The binder covers a mostly helical surface of its target, a phage gp6-like head-tail connector protein from Mycolicibacterium, where nonpolar side chains lie among charged and polar ones. All structures and binding effects described here come from computational prediction, not laboratory tests.

Target sequence: MPWQPPYASAADLAGWLGVEVDPELALATEAASRAIDRACNRQFGQISSSEFRYYTAEWHHDRWLVGIDDLMTDTSLTVEVDNDQDGVPEAEITEYRLTPINAAAIGKPWTAIEILPSSPVKPNGLHHGVRVSARWGWSAVPNAIKLATMIQASRLYERRQNVAGQLREKEVDDVRLQWGLTGGTVELDADVLASVGAYRRVWAAV

Starting minibinder, 82 residues: QKKRRREQFKRMMKKVEDFFENSGDEEALRKFQKMKRKIEENPPDSREEFQRYMLEMFSQFDGNPKVGEILFPFFIDFFKKR

Co-folded model of the target and the binder:
């Protein structure tokens, strides 16, 4: 599953609406998925293999904390420092903890790395001075997110069909523009927005 | 067809209630029964009203995967157009 995937398939949406699959269905699921990402300030896919990402450590009382992208898989996780900012990390941090500590118990991702005070290797707070290798994202798309996507995408599609039935001149590029896939944004309906509120993420340090 | 859809919705609600009764999670059961009463007081009539209740159910009970196993197949079949 990629980063920022559609959370509903065009085929499922077509069956749900009683129509044949067409390109607008795929665009509707994409638009709804990206609107949910914006509303939640995160995404719910997972990359297929580990990759490096760079983060800035922040000092909190007695230790360094590193705000990271959503993480649910720790089997290939490495944490490194580039304290001289030459682009080549000089050391690995092995004494750390993924937080929130109880994230797995409630089916939520880790969102930060807490570097233990006992760690002999520490970052120095320079911008993007911590390099982390991980398989980033969610191990599964939550059912509430799948449902919200199906409902919102179906409404986008049906509203488009009502307008198109009157005009009949719209092209796929016009649909991309209308649904914000070329620079604009789709807003979630109020009931859909409310339904995903528990999945909102607030980033304290970027 | 509206009467049939309401009966299907009631049967789904009963399945979820039975699950919570058998689970022993009394707080979840009370939350679900509160929602059940809310729906009984304002029965859904339109597709959109059914969708809003399903969204509310998923948002409140999504943390239990067994509830999702009941709700998601029902959602897919119930809202399918013919």

Each trial alters the current lead, initially this starting design. Substitutions are always in the binder, and the residues they contact belong to the target.

Problem 1. This trial puts arginine in place of Leu55, tyrosine in place of Phe72, serine in place of Ile76 and leucine in place of Phe79. Leu55, in helix 3, rests on target Leu147, Ile151, Asp191, Val192 and Ser195. In helix 4, Phe72 meets Asn143, Lys146 and Leu147, while Ile76 and Phe79 contact Trp16. Is this a predicted upgrade?

Solution. No, it is a large downgrade, with no reliable docking arrangement. Burying arginine's charge in a largely nonpolar patch is a plausible cause, though any of the four could contribute.

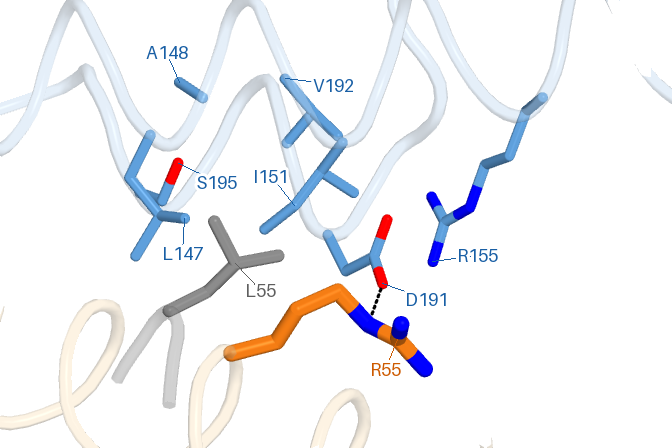
Arginine (orange) in place of Leu55 (gray), with target residues including Leu147, Ile151 and Val192 in blue. These views use one predicted model apiece and draw its polar contacts as dashes; only those that persist from model to model count as bonds in the text.

Problem 2. Take valine in place of Ile70, asparagine in place of Ile76, methionine in place of Phe79 and arginine in place of Lys80. Ile70 has no lasting contact, Ile76 makes a backbone hydrogen bond to target Trp16, Phe79 lies against Trp16, and Lys80 touches Gly15 and Trp16. Does predicted binding go down?

Solution. No, it goes up, and all four are carried forward. Asn76 hydrogen-bonds to Asp12 and Trp16, Met79 keeps Trp16, and Arg80 keeps Gly15. An amide may suit this partly polar edge, but its contribution is not isolated.

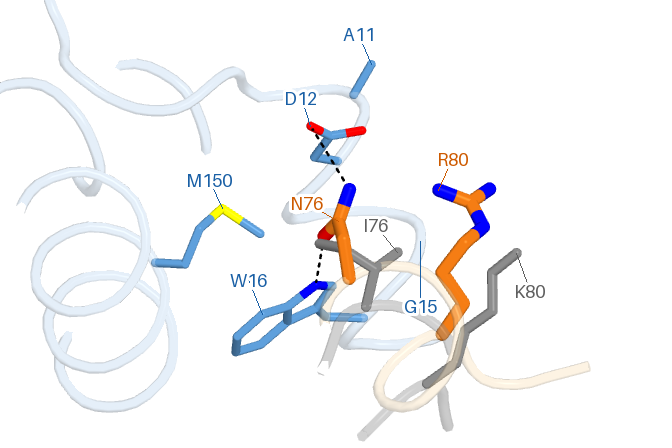
Arginine in place of Lys80 and asparagine in place of Ile76, with target Asp12, Gly15 and Trp16.

Problem 3. Next come glutamine in place of Leu55 and threonine in place of Phe72, two residues that both press on target Leu147. Would this likely compromise the binder's hold?

Solution. Yes, severely, according to the prediction, which finds no convincing placement. Both replacements are more polar and threonine is much smaller, so the nonpolar cover over Leu147 probably suffers.

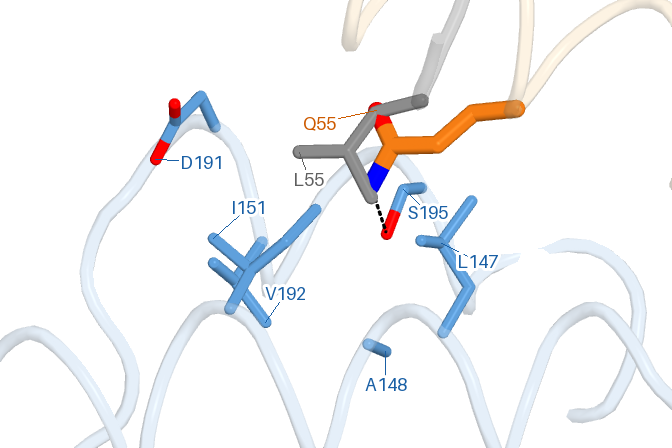
Glutamine in place of Leu55, with target Leu147, Ile151 and Val192.

Problem 4. Consider valine in place of Leu55 and arginine in place of Phe75. Leu55 fills the patch around target Ile151, and Phe75 touches Trp16 and Leu147. Is the pair a predicted upgrade?

Solution. No, it is a steep downgrade, and the binder's position is uncertain. Valine may be too short for the patch, arginine may bring charge into greasy surroundings, or both.

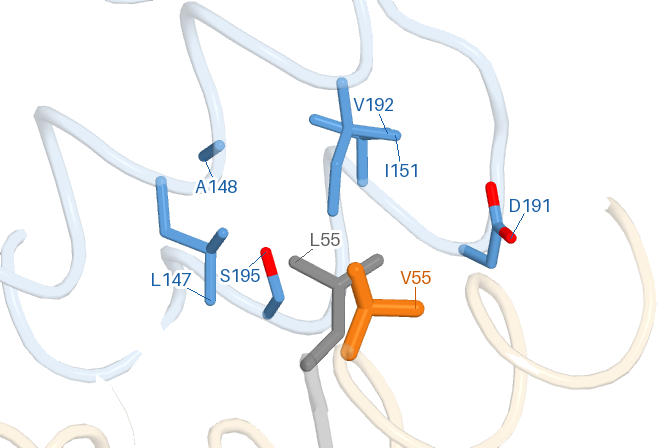
Valine in place of Leu55, with target Leu147, Ala148 and Ile151.

Problem 5. This trial has serine in place of Arg52, which lies against target Asp191, and serine in place of Gly68, which grazes Asn143. Does predicted binding fall?

Solution. No, it rises, and both serines join the current lead. Ser52 hydrogen-bonds to Asp191, while Ser68 still only grazes Asn143. Binder Glu48 gains contacts with Arg155 and a salt bridge to Arg159. A short hydroxyl side chain may let helix 3 settle better, although Ser68 could share the credit.

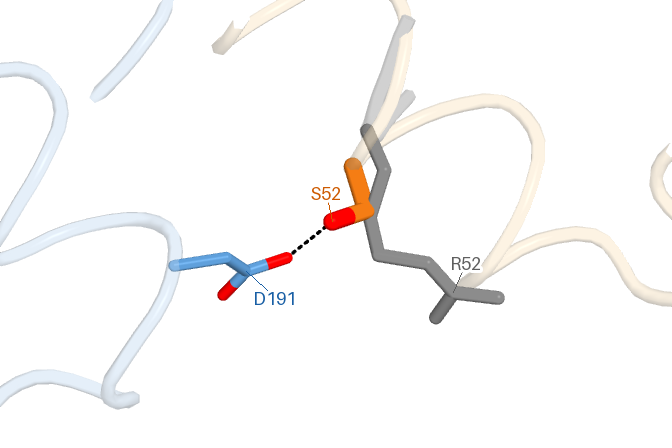
Serine in place of Arg52, with target Asp191.

Problem 6. Try alanine in place of Glu48, glutamate in place of Pro65, alanine in place of Met79 and glutamate in place of Arg80. Glu48 engages target Arg155 and Arg159, Pro65 touches Ile106, Met79 touches Trp16, and Arg80 skims Asp12, Gly15 and Trp16. Is the hold likely to be compromised?

Solution. Yes, it is predicted to loosen greatly. Ala48 forfeits the salt bridge and Glu65 leaves Ile106, while Ala79 and Glu80 touch Trp16. Binder Lys81 also loses Gly15 and Leu17. Several small losses may add up.

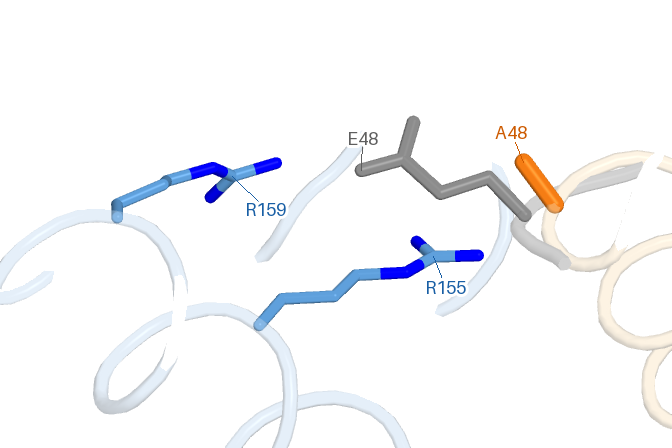
Alanine in place of Glu48, with target Arg155 and Arg159.

Problem 7. Now take valine in place of Leu55, leucine in place of Phe58, methionine in place of Glu69 and tyrosine in place of Phe75. Leu55 and Phe58 flank target Leu147, with Phe58 also reaching Asn143 and Ala144. Glu69 brushes Asn143, and Phe75 brushes Leu147. Is this an upgrade in modelled binding?

Solution. No, it is a major downgrade, without a dependable bound structure. Valine at 55 again accompanies a collapse, suggesting that leucine's reach matters, though valine is never tested alone.

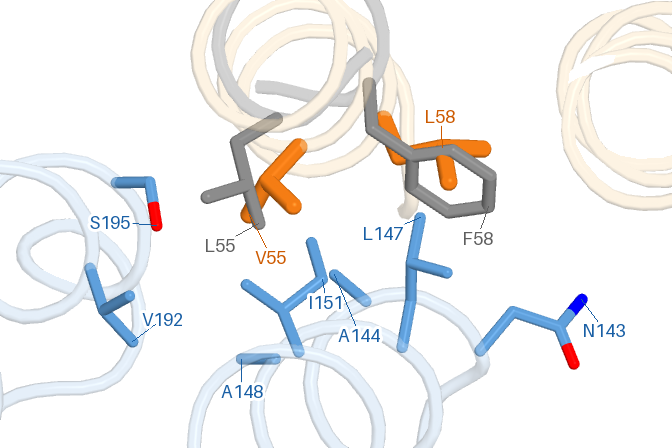
Valine in place of Leu55 and leucine in place of Phe58, with target Asn143, Leu147 and Ile151.

Problem 8. Suppose we have valine in place of Met79, which rests on target Trp16, and tyrosine in place of Lys81, a loop residue that touches Leu17 and Gly18 and bonds backbone to backbone with Gly15. Does computed binding go down?

Solution. Yes, it drops sharply. Val79 still touches Trp16, and Tyr81 keeps Leu17 while its backbone bond moves to Trp16. These modest shifts hardly explain the drop. Valine, branched next to the backbone, may fit helix 4 less well than methionine.

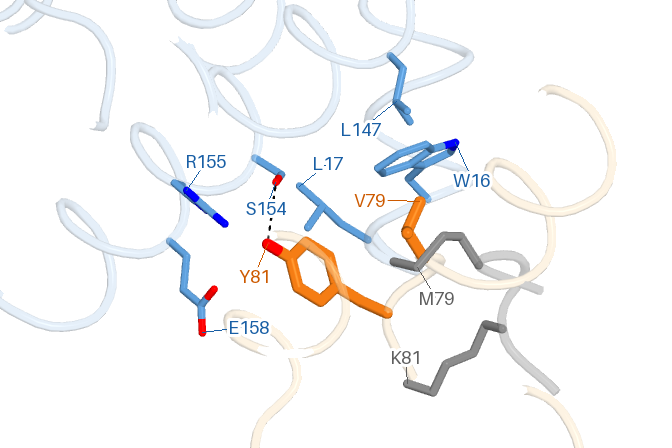
Tyrosine in place of Lys81 and valine in place of Met79 near target Trp16 and Leu17, with the old binder overlaid on the new pose.

Problem 9. This trial uses leucine in place of Glu69 and tyrosine in place of Phe75, which only lightly contact target Asn143 and Leu147, respectively. Would that likely weaken the hold?

Solution. Yes, the predicted loss is large. Leu69 finds no stable partner, Tyr75 sits against Leu147, and binder Glu48 loses its grip on Arg155. The contacts give no clear cause, though tyrosine's hydroxyl may be awkward in this nonpolar spot.

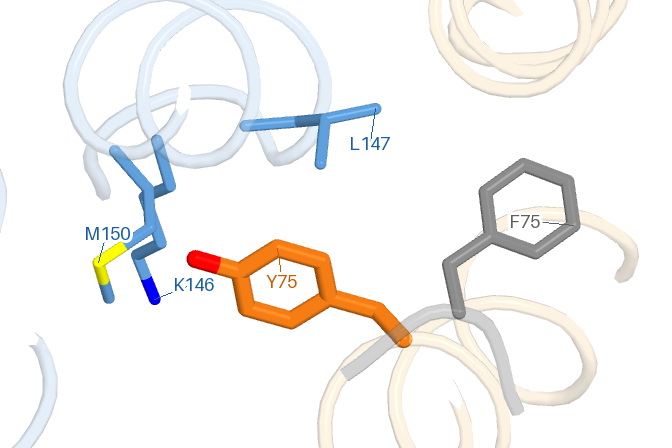
Tyrosine in place of Phe75, with target Lys146, Leu147 and Met150.

Problem 10. Take phenylalanine in place of Arg47, which hydrogen-bonds to the backbone of target Trp16, and isoleucine in place of Met79, which lies against Trp16. Is this a predicted upgrade?

Solution. No, it is a large downgrade. Phe47 makes no lasting contact, Ile79 keeps Trp16, and binder Lys81 lets go of Gly15, Leu17 and Gly18. Isoleucine branches as valine does, hinting that this shape suits position 79 poorly, but Phe47 may also be responsible.

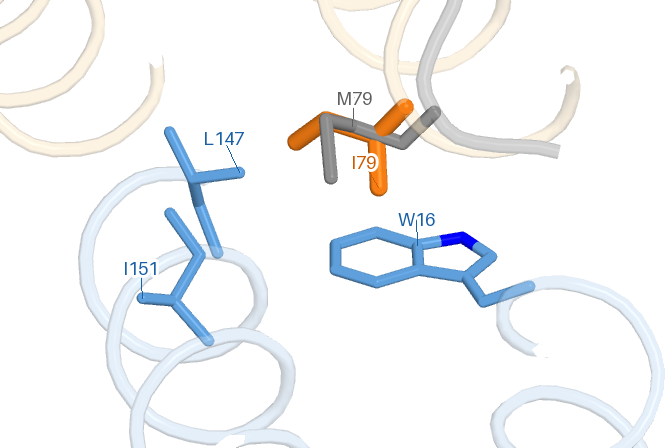
Isoleucine in place of Met79, with target Trp16, Leu147 and Ile151.

Problem 11. Here we have tyrosine in place of Leu55, from the patch around target Leu147 and Ile151, and leucine in place of Asn76, which hydrogen-bonds to Trp16. Does predicted binding decline?

Solution. Yes, steeply, and the binder docks differently. Tyr55 now touches Trp16 and Ile151 and hydrogen-bonds to Trp16 and Ser154, while Leu76 meets Asp12. The ring may not fit leucine's site, and Leu76 cannot offer a side-chain hydrogen bond.

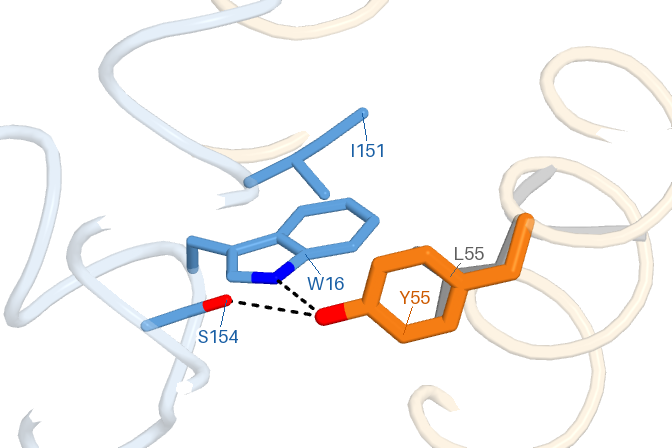
Tyrosine in place of Leu55 near target Trp16, Ile151 and Ser154, with the old binder overlaid on the new pose.

Problem 12. Consider histidine in place of Gln51 and methionine in place of Phe58. Gln51 touches target Ile151 and hydrogen-bonds to Arg155, while Phe58 covers Asn143, Ala144 and Leu147. Would the pair likely compromise the hold?

Solution. Unlikely; it is predicted to tighten greatly, and both are carried forward. His51 keeps glutamine's contacts and also lies against Arg155, while Met58 retains phenylalanine's partners. Binder Arg47 trades its Trp16 bond for a salt bridge to Glu158, Phe75 settles on Leu147, and Glu48 slips from Arg155. Histidine's flat polar ring and methionine's flexibility may both improve the fit.

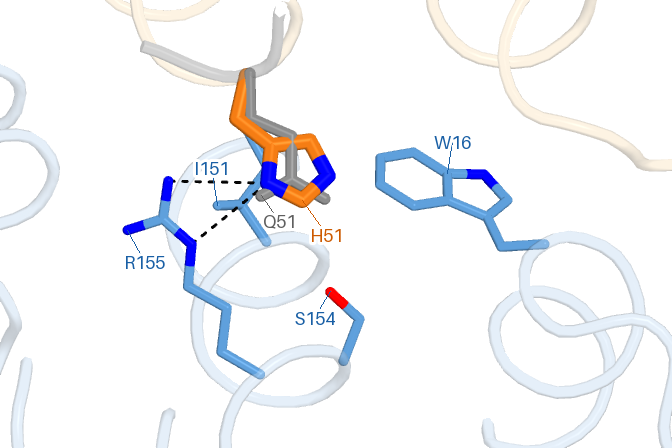
Histidine in place of Gln51, with target Ile151 and Arg155.

Problem 13. Try asparagine in place of Arg47, which pairs with target Glu158, and histidine in place of Arg80, which touches Gly15. Is this an upgrade for predicted binding?

Solution. No, it is a sideways move, and the current lead stays. Asn47 has no regular partner, while His80 touches Gly15 and Trp16. The salt bridge appears dispensable, unless His80 offsets its loss.

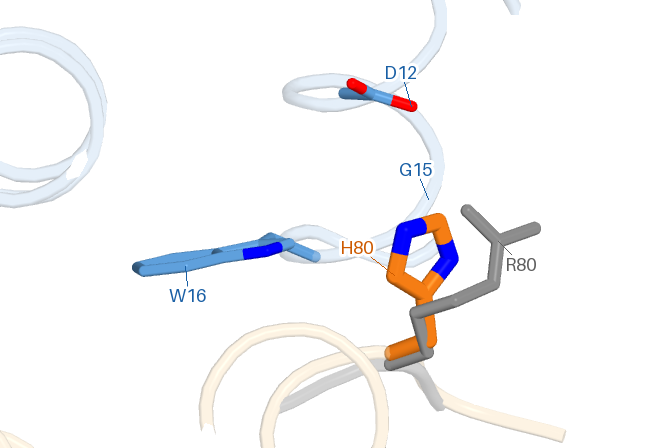
Histidine in place of Arg80, with target Asp12, Gly15 and Trp16.

Problem 14. This trial puts glutamine in place of Glu48, alanine in place of Ser52, aspartate in place of Asn76 and tyrosine in place of Lys81. Glu48 skims target Arg155 and Asp191, Ser52 hydrogen-bonds to Asp191, Asn76 does so to Trp16, and Lys81 holds Gly15, Leu17 and Gly18. Does modelled binding go down?

Solution. No, it holds about steady, and the current lead is retained. Gln48 stays marginal, Ala52 loses the hydrogen bond, and Asp76 keeps its own. Tyr81 disengages, but binder Arg82 bonds to the backbone of Gly15 and Trp16, perhaps compensating. Smallness may matter more than the hydroxyl at 52, and tolerance of Tyr81 here points toward Val79 in trial 8.

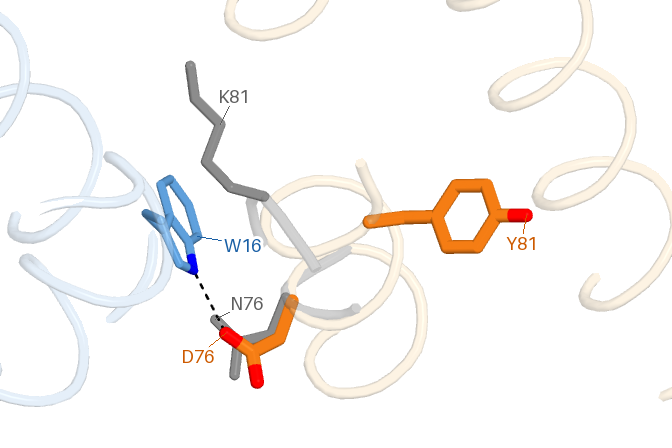
Tyrosine in place of Lys81 and aspartate in place of Asn76 near target Trp16, with the old binder overlaid on the new pose.

Problem 15. Take leucine in place of Asp62, a loop residue resting on target Ala198 and Tyr199, and aspartate in place of Asn76, which hydrogen-bonds to Trp16. Is the hold likely to suffer?

Solution. Yes, the prediction is far weaker, with the binder repositioned. Asp76 keeps its bond, but Leu62 occupies the patch around Leu147, Ile151 and Val192 that Leu55 normally fills. Since Asp76 is tolerated in trial 14, the likelier cause is a second leucine competing for that patch.

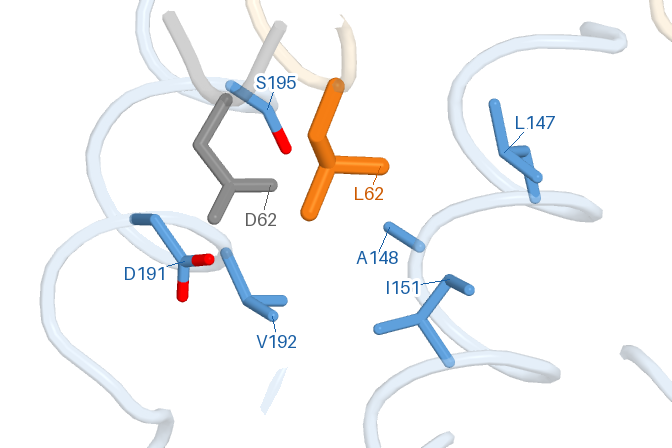
Leucine in place of Asp62 near target Leu147, Ile151 and Val192, with the old binder overlaid on the new pose.

The best design overall comes from trial 12 and includes the substitutions from trials 2 and 5. It is predicted to bind far better than the start, with a confidently modelled interface.

Final sequence: QKKRRREQFKRMMKKVEDFFENSGDEEALRKFQKMKRKIEENPPDSREEFHSYMLEMMSQFDGNPKVSEVLFPFFNDFMRKR

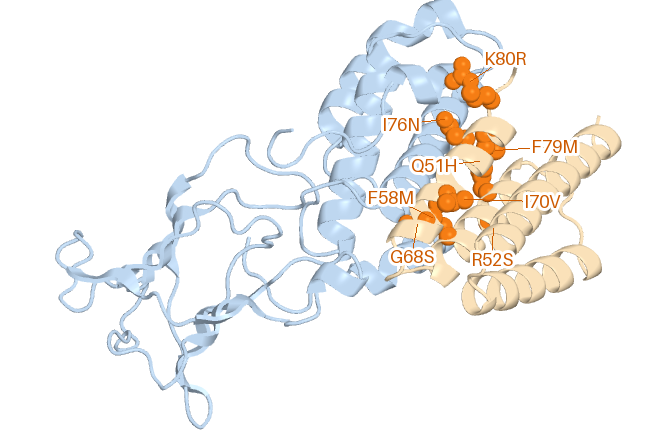
The final complex, with the target in pale blue, the binder in pale orange and side chains that differ from the start as orange spheres.

The predictions favor a nonpolar center over target Leu147 and Ile151, built from binder Leu55, Met58, Phe72 and Phe75, with Met79 against Trp16. Around it, they favor histidine at 51 beside Arg155, a small residue at 52 beside Asp191, and asparagine or aspartate at 76 to hydrogen-bond with Trp16. Binder positions 47, 48, 80 and 81 accept some variation. They disfavor replacing Leu55, adding polarity at 72 or 75, using alanine, valine or isoleucine at 79, and placing leucine at 62. Because every trial combines substitutions, each of these single-position preferences remains an inference.